# Shaping a helical minibinder against a rhodanese-like domain

The surface this binder covers is a patchwork of short strands, loops and helix faces, with charged side chains scattered among hydrophobic ones. It belongs to rhodanese-like domain-containing protein 17 of Hibiscus syriacus. The binder, a 91-residue miniprotein, meets it with its third and fourth helices.

Target sequence: MGSLDKRSGSQVVSLDVVETKHLIQSGYVYIDVRTVEEYKKGHVEAEKILNIPYMFNTPEGRVKNPEFLKEVSSFCKENDPLILGCQSGVRSLHATADLLKSGFKNVTNMGGGYLAWTEKGFPINL

Starting binder sequence: QEEESFSERALKRMKKELIELARAKGGDDKLIREVENVSRESMDNLLMRLMYKFPDDPEFQREIRKLWIQYDEMEMRMMEEEEAKKKKKKQ

In silico complex, binder last:
């Protein structure tokens, strides 16, 4: 049982959904790291949005997407302003740490995730 | 025989809490059996269904959100435990 900070090797900035909503509306790229199935059932409304899963669900549990960093790099440059979110903020915290370690410079986690976003009644697409 | 991990015990407790919440809302035996038998693969779908089954009950929805956060944390830890086992075996 290790802490996220120790295993991640980097300090991750997490902002609440109110703060991240403002950044998304100003033109930041929102990366939804939930599974495709979760994304299709409803996601954050954003002009610049990508769905790139950090993990997949399998009968044996969740497994890491081995292509995650490559997929992000194919759409985004190291200095692009990125906000990552998942259902609760847990997967996206780890994904943010991974991007920072790989050389991305402007990556922020949406704390509380989609669950907090919908609790606030913020706009979504289906 | 292998000893049950902290994460496995926490998942069992989470399932017990889900059953209690479902029974308190009058969940029928079919729903209770679905919770009892849910796989790790389908847990997200079950939690989503429960979240929206009672749209006029924000307290219930908040309880499901709390459990969903715990589930996400448990699954991350379990994946890390499995990856550590694979590295040990290959060494």

Every structure here is a model, and every verdict on binding is predicted from the modelled interface, not measured. Each mutant is built from the current lead, the best design so far, and compared with it. Edited residues always belong to the binder.

## Polar contacts around the target's Arg62

The first mutant combines Glu41 to Lys with Asp72 to Asn, and predicted affinity decreases sharply. In the starting design, Glu41 lies against the target's Asn57, Thr58 and Pro59, while Asp72 forms a salt bridge with the target's Arg62 and a hydrogen bond to its Ser88. Neutral Asn cannot supply that charge pairing, but the mutant has no reliable placement on the target, so the cause remains uncertain.

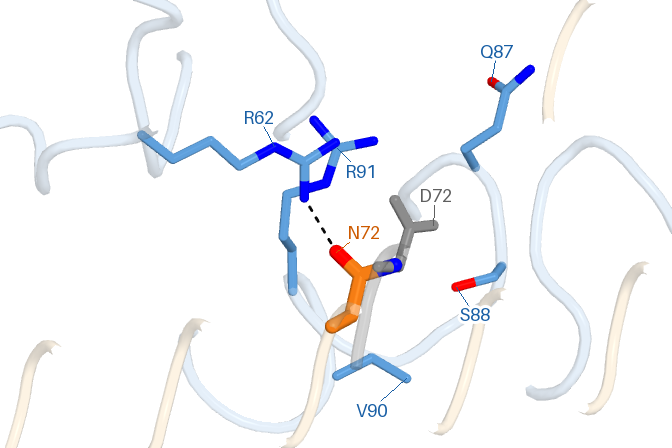
Asp72 to Asn is shown near the target's Arg62, Ser88 and Val90, with the old side chain gray, the new one orange and target residues blue. Throughout, dashed lines are the polar contacts of just the one model drawn; some don't hold up in repeat predictions, and the text doesn't count them.

With Glu75 to Gln and Glu80 to Gln, the binder comes out behind in the prediction. Gln75 still rests on the target's Arg62 but loses the hydrogen bond to its backbone. Gln80 only grazes the target's His94, to which Glu80 is hydrogen-bonded. The binder's third helix also loses touch with the target's Asn57.

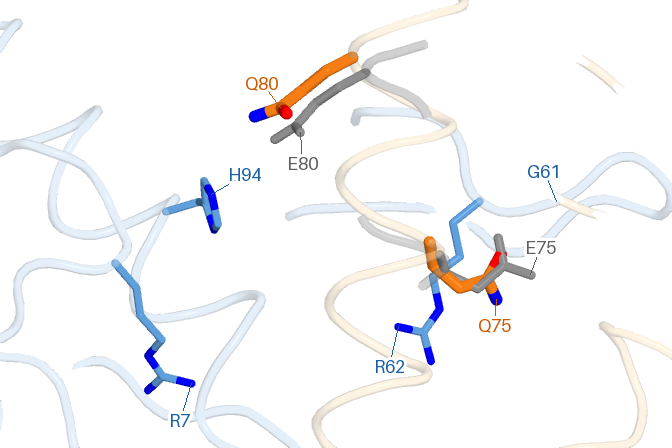
Glu75 to Gln and Glu80 to Gln are shown with the target's Gly61, Arg62 and His94.

Arg40 to Ile, Tyr71 to Lys and Glu75 to Ala together are computed to be highly unfavorable. Ile40 cannot reproduce the hydrogen bond from Arg40 to the backbone of the target's Glu60, and Ala75 makes no lasting contact. Lys71 puts a positive charge beside the target's Arg62, where repulsion probably replaces the tyrosine's packing. The binder shifts on the target.

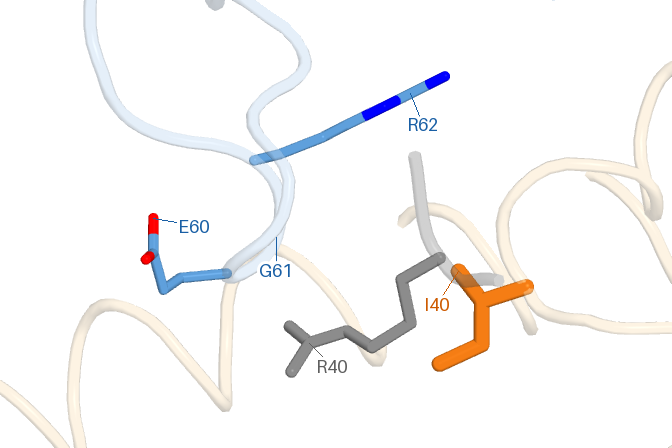
Arg40 to Ile is shown beside the target's Glu60, Gly61 and Arg62.

## The fourth helix and the patch at the target's Met55

For Ile69 to Val with Met76 to Ile, the modelled interaction gets stronger. Val69 only brushes the target's Ser88 and Val90. Ile76 keeps the methionine's contacts with the target's Met55 and His94 but gives up those with its Val90 and Arg91. These thinner contacts do not explain the gain. Both edits are carried forward in the current lead.

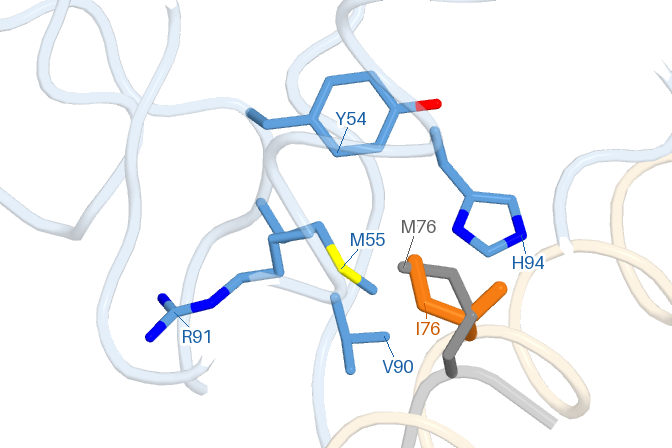
Met76 to Ile is shown among the target's Tyr54, Met55, Val90, Arg91 and His94.

The mutant carrying Tyr71 to Phe and Glu75 to Gln is expected to be a weaker binder. Without its hydroxyl, the ring at position 71 no longer stays against the target's Arg62, and Gln75 again lacks the backbone hydrogen bond. Both edits loosen the hold on one arginine, which may account for the decline.

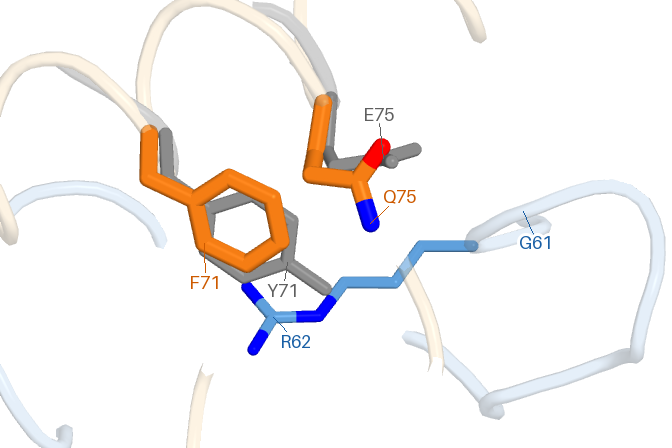
Tyr71 to Phe and Glu75 to Gln are shown with the target's Gly61 and Arg62.

Pairing Glu75 to Gln with Glu83 to Ser puts the binder far behind in the prediction. The backbone bond from position 75 is missing, and the binder's Tyr71 comes away from the target's Arg62. Ser83 gives up only a faint contact with the target's Lys64, so the size of the drop is hard to explain from contacts alone.

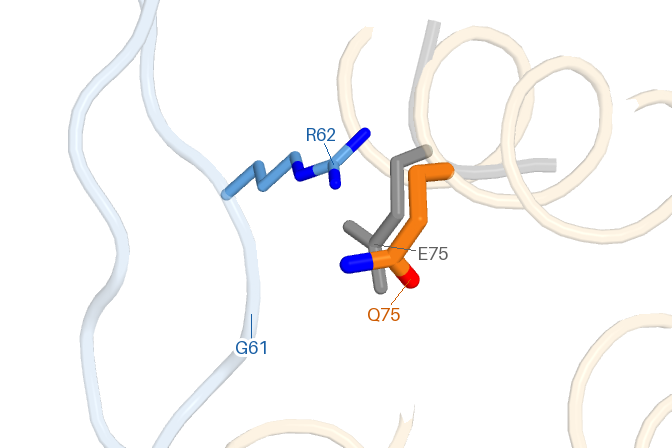
Glu75 to Gln is shown next to the target's Gly61 and Arg62.

Predicted affinity decreases with Arg65 to His, Ile76 to Met and Glu83 to Asp. His65 still touches the target's Leu115, but, being shorter and mostly uncharged, forms no salt bridge with its Glu119. The restored Met76 reaches the target's His94 without its Met55, and Asp83 makes no stable contact. Renewed contacts between the third helix and the target's Asn57 apparently do not compensate.

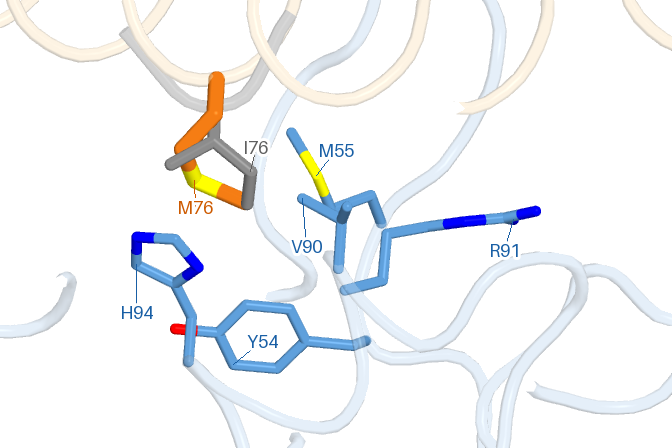
Ile76 to Met is shown with the target's Tyr54, Met55, Val90, Arg91 and His94.

## Where both helices meet the target's loop and strand

Arg40 to Phe with Met48 to Gln is expected to give a much weaker binder. Gln48 finds the target's Lys41, but Phe40 loses the hydrogen bond to the backbone of the target's Glu60 and the contact with its Gly61. An exposed backbone carbonyl probably favors a hydrogen-bond donor, which the phenyl ring lacks.

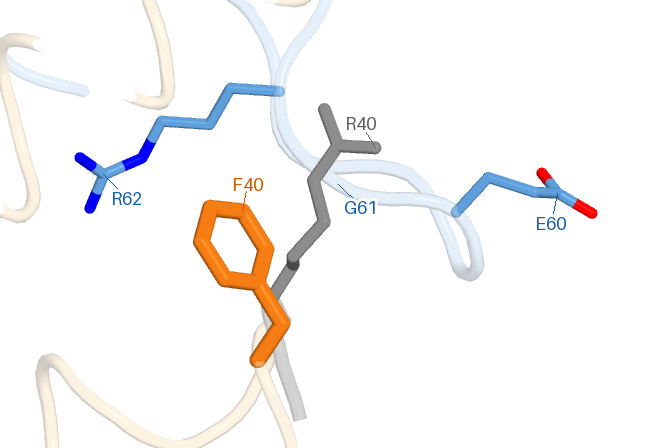
Arg40 to Phe is shown beside the target's Glu60, Gly61 and Arg62.

Under Asp72 to Glu and Glu75 to Gln, the modelled interaction gets much weaker. The longer Glu72 forms salt bridges with the target's Arg62 and Arg91, yet it loses the hydrogen bond to the target's Ser88 and approaches the like charge of its Glu38. The binder's backbone bonds from positions 40 and 75 also disappear. An added salt bridge need not improve an interface.

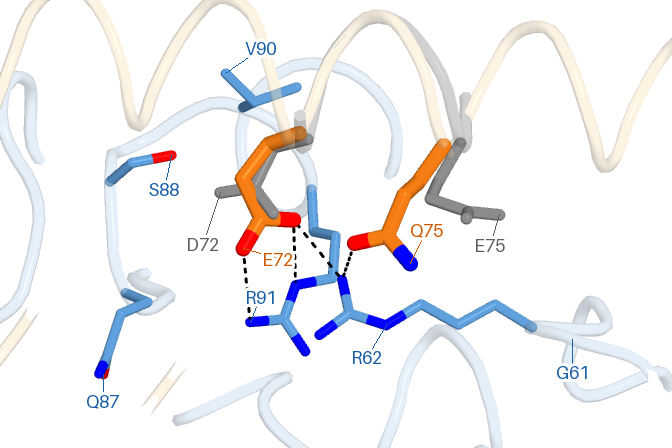
Asp72 to Glu and Glu75 to Gln are shown with the target's Arg62, Ser88, Val90 and Arg91.

The combination of Asp44 to Met and Glu75 to Lys is computed to be strongly unfavorable. In the current lead, Asp44 pairs with the target's Arg62 and Glu75 bonds to that residue's backbone. Removing both acids and adding a positive charge plausibly repels the arginine, although the model cannot place this mutant with confidence.

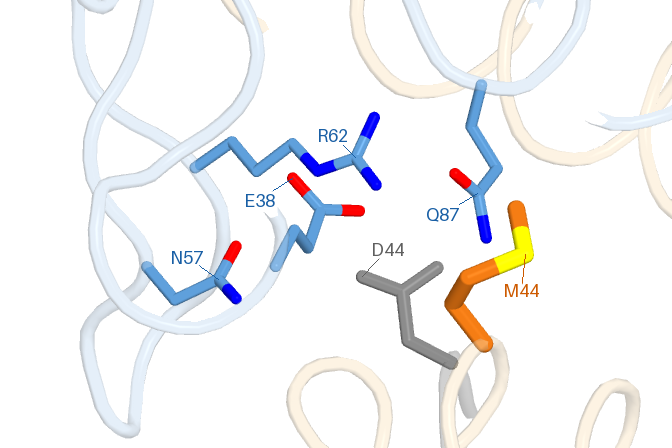
Asp44 to Met is shown near the target's Glu38, Asn57 and Arg62, with the mutant laid onto the earlier design's pose.

The mutant with Arg40 to Lys and Glu80 to Leu falls far behind in the prediction. Lys40 keeps the charge and the contact with the target's Gly61, but not the bond to the backbone of its Glu60. Leu80 loses only a marginal touch on the target's His94. Arginine's reach and broad donor group may therefore matter more than charge alone.

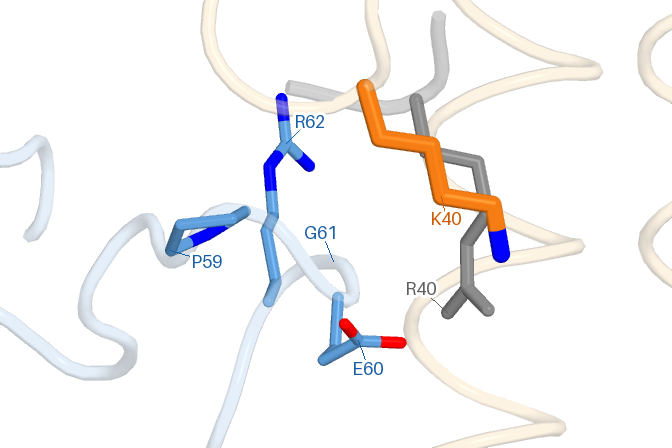
Arg40 to Lys is shown with the target's Pro59, Glu60, Gly61 and Arg62.

Glu41 to Lys and Glu75 to Met bring a large decrease in predicted affinity. Lys41 leaves the target's Pro59 and just skims its Thr58. Met75 lies against the target's Arg62 but cannot replace the backbone hydrogen bond, and the binder's Tyr71 loses its contact with that arginine.

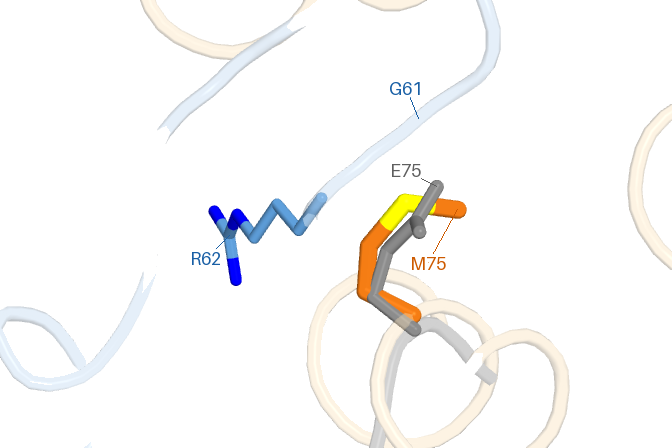
Glu75 to Met is shown next to the target's Gly61 and Arg62.

## From the target's Leu115 helix across to its Lys64

With Asn45 to Asp, Met51 to Arg and Trp68 to Phe, predicted affinity increases. Asp45 turns a hydrogen bond with the target's Lys41 into a salt bridge. Where Met51 hardly reaches the target's Leu115, Arg51 lies along it and hydrogen-bonds to its backbone and to the target's Thr118. Phe68 preserves the tryptophan's contacts with the target's Gln87 and Leu115. The new polar links offer a likely explanation, though no edit is tested alone. All three join the current lead.

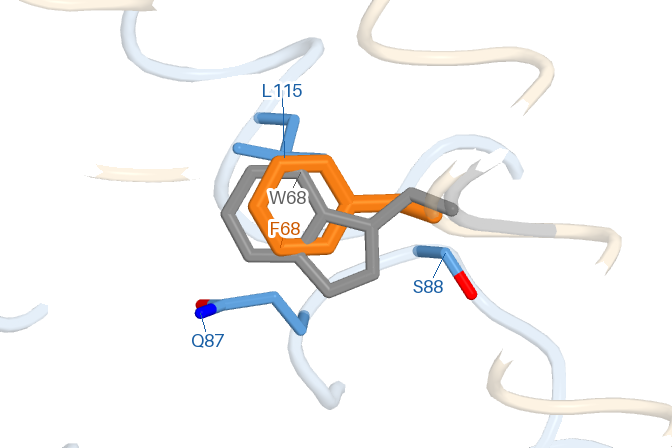
Trp68 to Phe is shown with the target's Gln87, Ser88 and Leu115.

Asp72 to His, Glu73 to Ser and Glu75 to Asp make the modelled interaction far weaker. His72 keeps the hydrogen bond to the target's Ser88 but loses the salt bridge to its Arg62. Ser73 gives up a salt bridge to the target's Arg7 and most of its contact with the target's Val90. Asp75 now pairs with the charge of that same Arg62 instead of bonding to its backbone, so an acid near the arginine is apparently not enough.

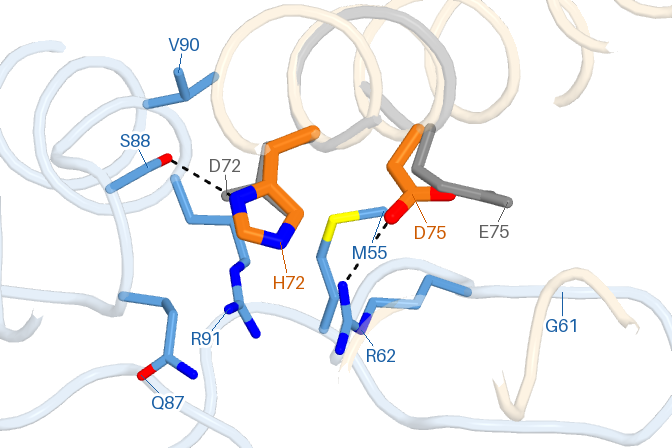
Asp72 to His and Glu75 to Asp are shown with the target's Met55, Arg62, Gln87, Ser88 and Val90.

The mutant bearing Ile76 to Trp and Glu82 to Arg comes out ahead in the prediction. The broad indole of Trp76 covers the target's Tyr54, Met55 and His94, trading contact with its Arg91 for its Lys64. Glu82 has no lasting partner, whereas Arg82 lies over the target's Glu60 and Gly61 and donates hydrogen bonds to the backbone of its Glu60 and Arg62. The binder's Arg40 moves its own bond to the backbone of the target's Pro59. Either edit could drive the gain, and both pass into the current lead.

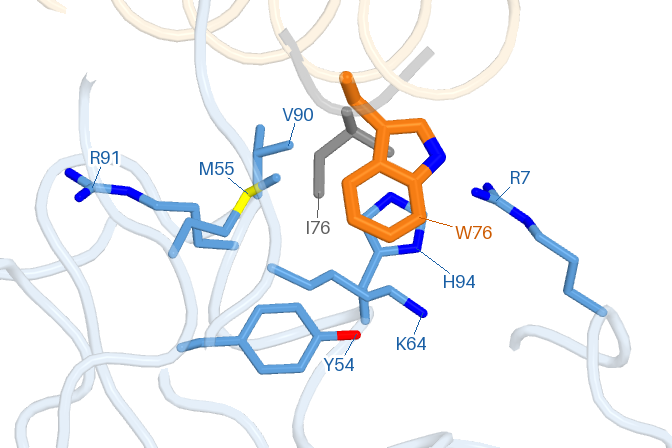
Ile76 to Trp is shown among the target's Tyr54, Met55, Lys64 and His94.

Glu75 to Gln with Met79 to Trp leaves predicted affinity essentially unchanged. This time Gln75 retains the bond to the backbone of the target's Arg62, suggesting that the bond counts for more than the charge. Trp79 adds the target's Val63 to the methionine's contacts with its Met55 and Lys64, while the binder's Arg82 no longer rests against the target's Glu60. Neither edit is kept.

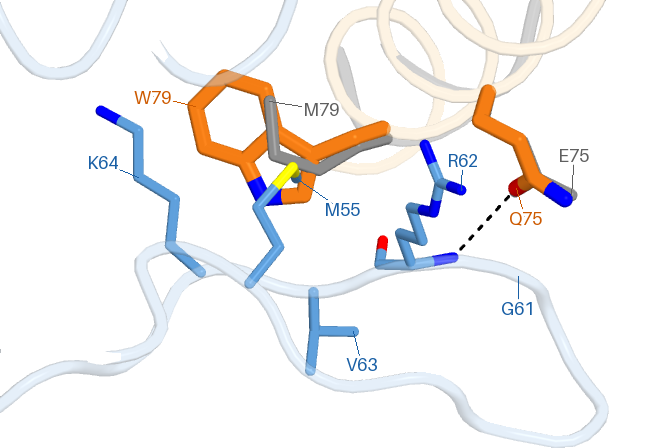
Met79 to Trp and Glu75 to Gln are shown with the target's Met55, Arg62, Val63 and Lys64.

Arg65 to Leu, Asp72 to Glu and Met78 to Gln are together computed to be very unfavorable. Leu65 touches the target's Ser88 and Leu115 but forfeits the salt bridge to its Glu119. Glu72 again gains the target's Arg91 at the expense of its Ser88, and the binder's Glu75 loses its backbone bond. Gln78 sheds only a weak contact with the target's Glu60.

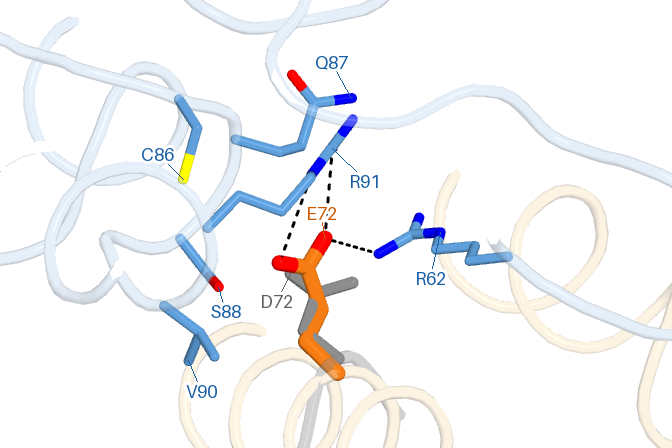
Asp72 to Glu is shown with the target's Arg62, Ser88, Val90 and Arg91.

## The interface as a whole

The best design is the mutant that introduces Trp76 and Arg82. It differs from the start by Asn45 to Asp, Met51 to Arg, Trp68 to Phe, Ile69 to Val, Met76 to Trp and Glu82 to Arg. It is expected to be a much stronger binder, and its interface is modelled with confidence.

Final binder sequence: QEEESFSERALKRMKKELIELARAKGGDDKLIREVENVSRESMDDLLMRLRYKFPDDPEFQREIRKLFVQYDEMEWRMMEEREAKKKKKKQ

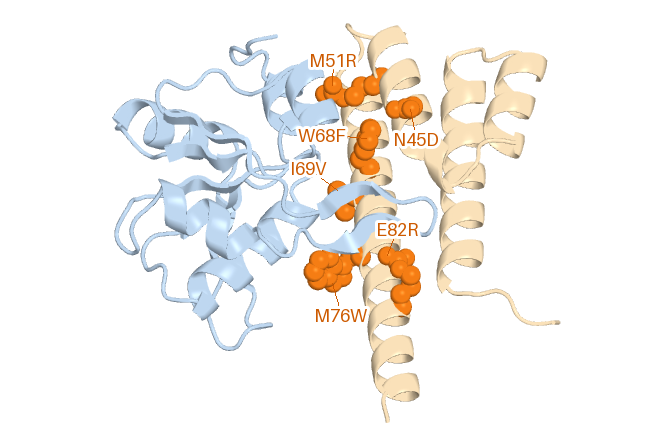
The final complex is shown with the target pale blue, the binder pale orange and the side chains that differ from the start as orange spheres.

Because the edits come in groups, preferences at single positions are inferences. At the center, the predictions favor a short acid at binder position 72, joining the target's Arg62 and Ser88. Position 75 calls for a side chain that bonds to that arginine's backbone, which Glu does more dependably than Gln.

Around this center, the predictions favor arginines: at binder positions 40 and 82 for the backbone from the target's Pro59 to Arg62, at 51 for its Leu115 and Thr118, and at 65 for its Glu119. Hydrophobic cover comes from the binder's Phe68 against the target's Leu115, and from Trp76 and Met79 over the target's Met55 and Lys64.

The predictions argue against placing lysine beside the target's Arg62, lengthening the binder's Asp72 or removing its charge, and replacing its Arg40 or Arg65 with side chains that cannot keep their polar contacts.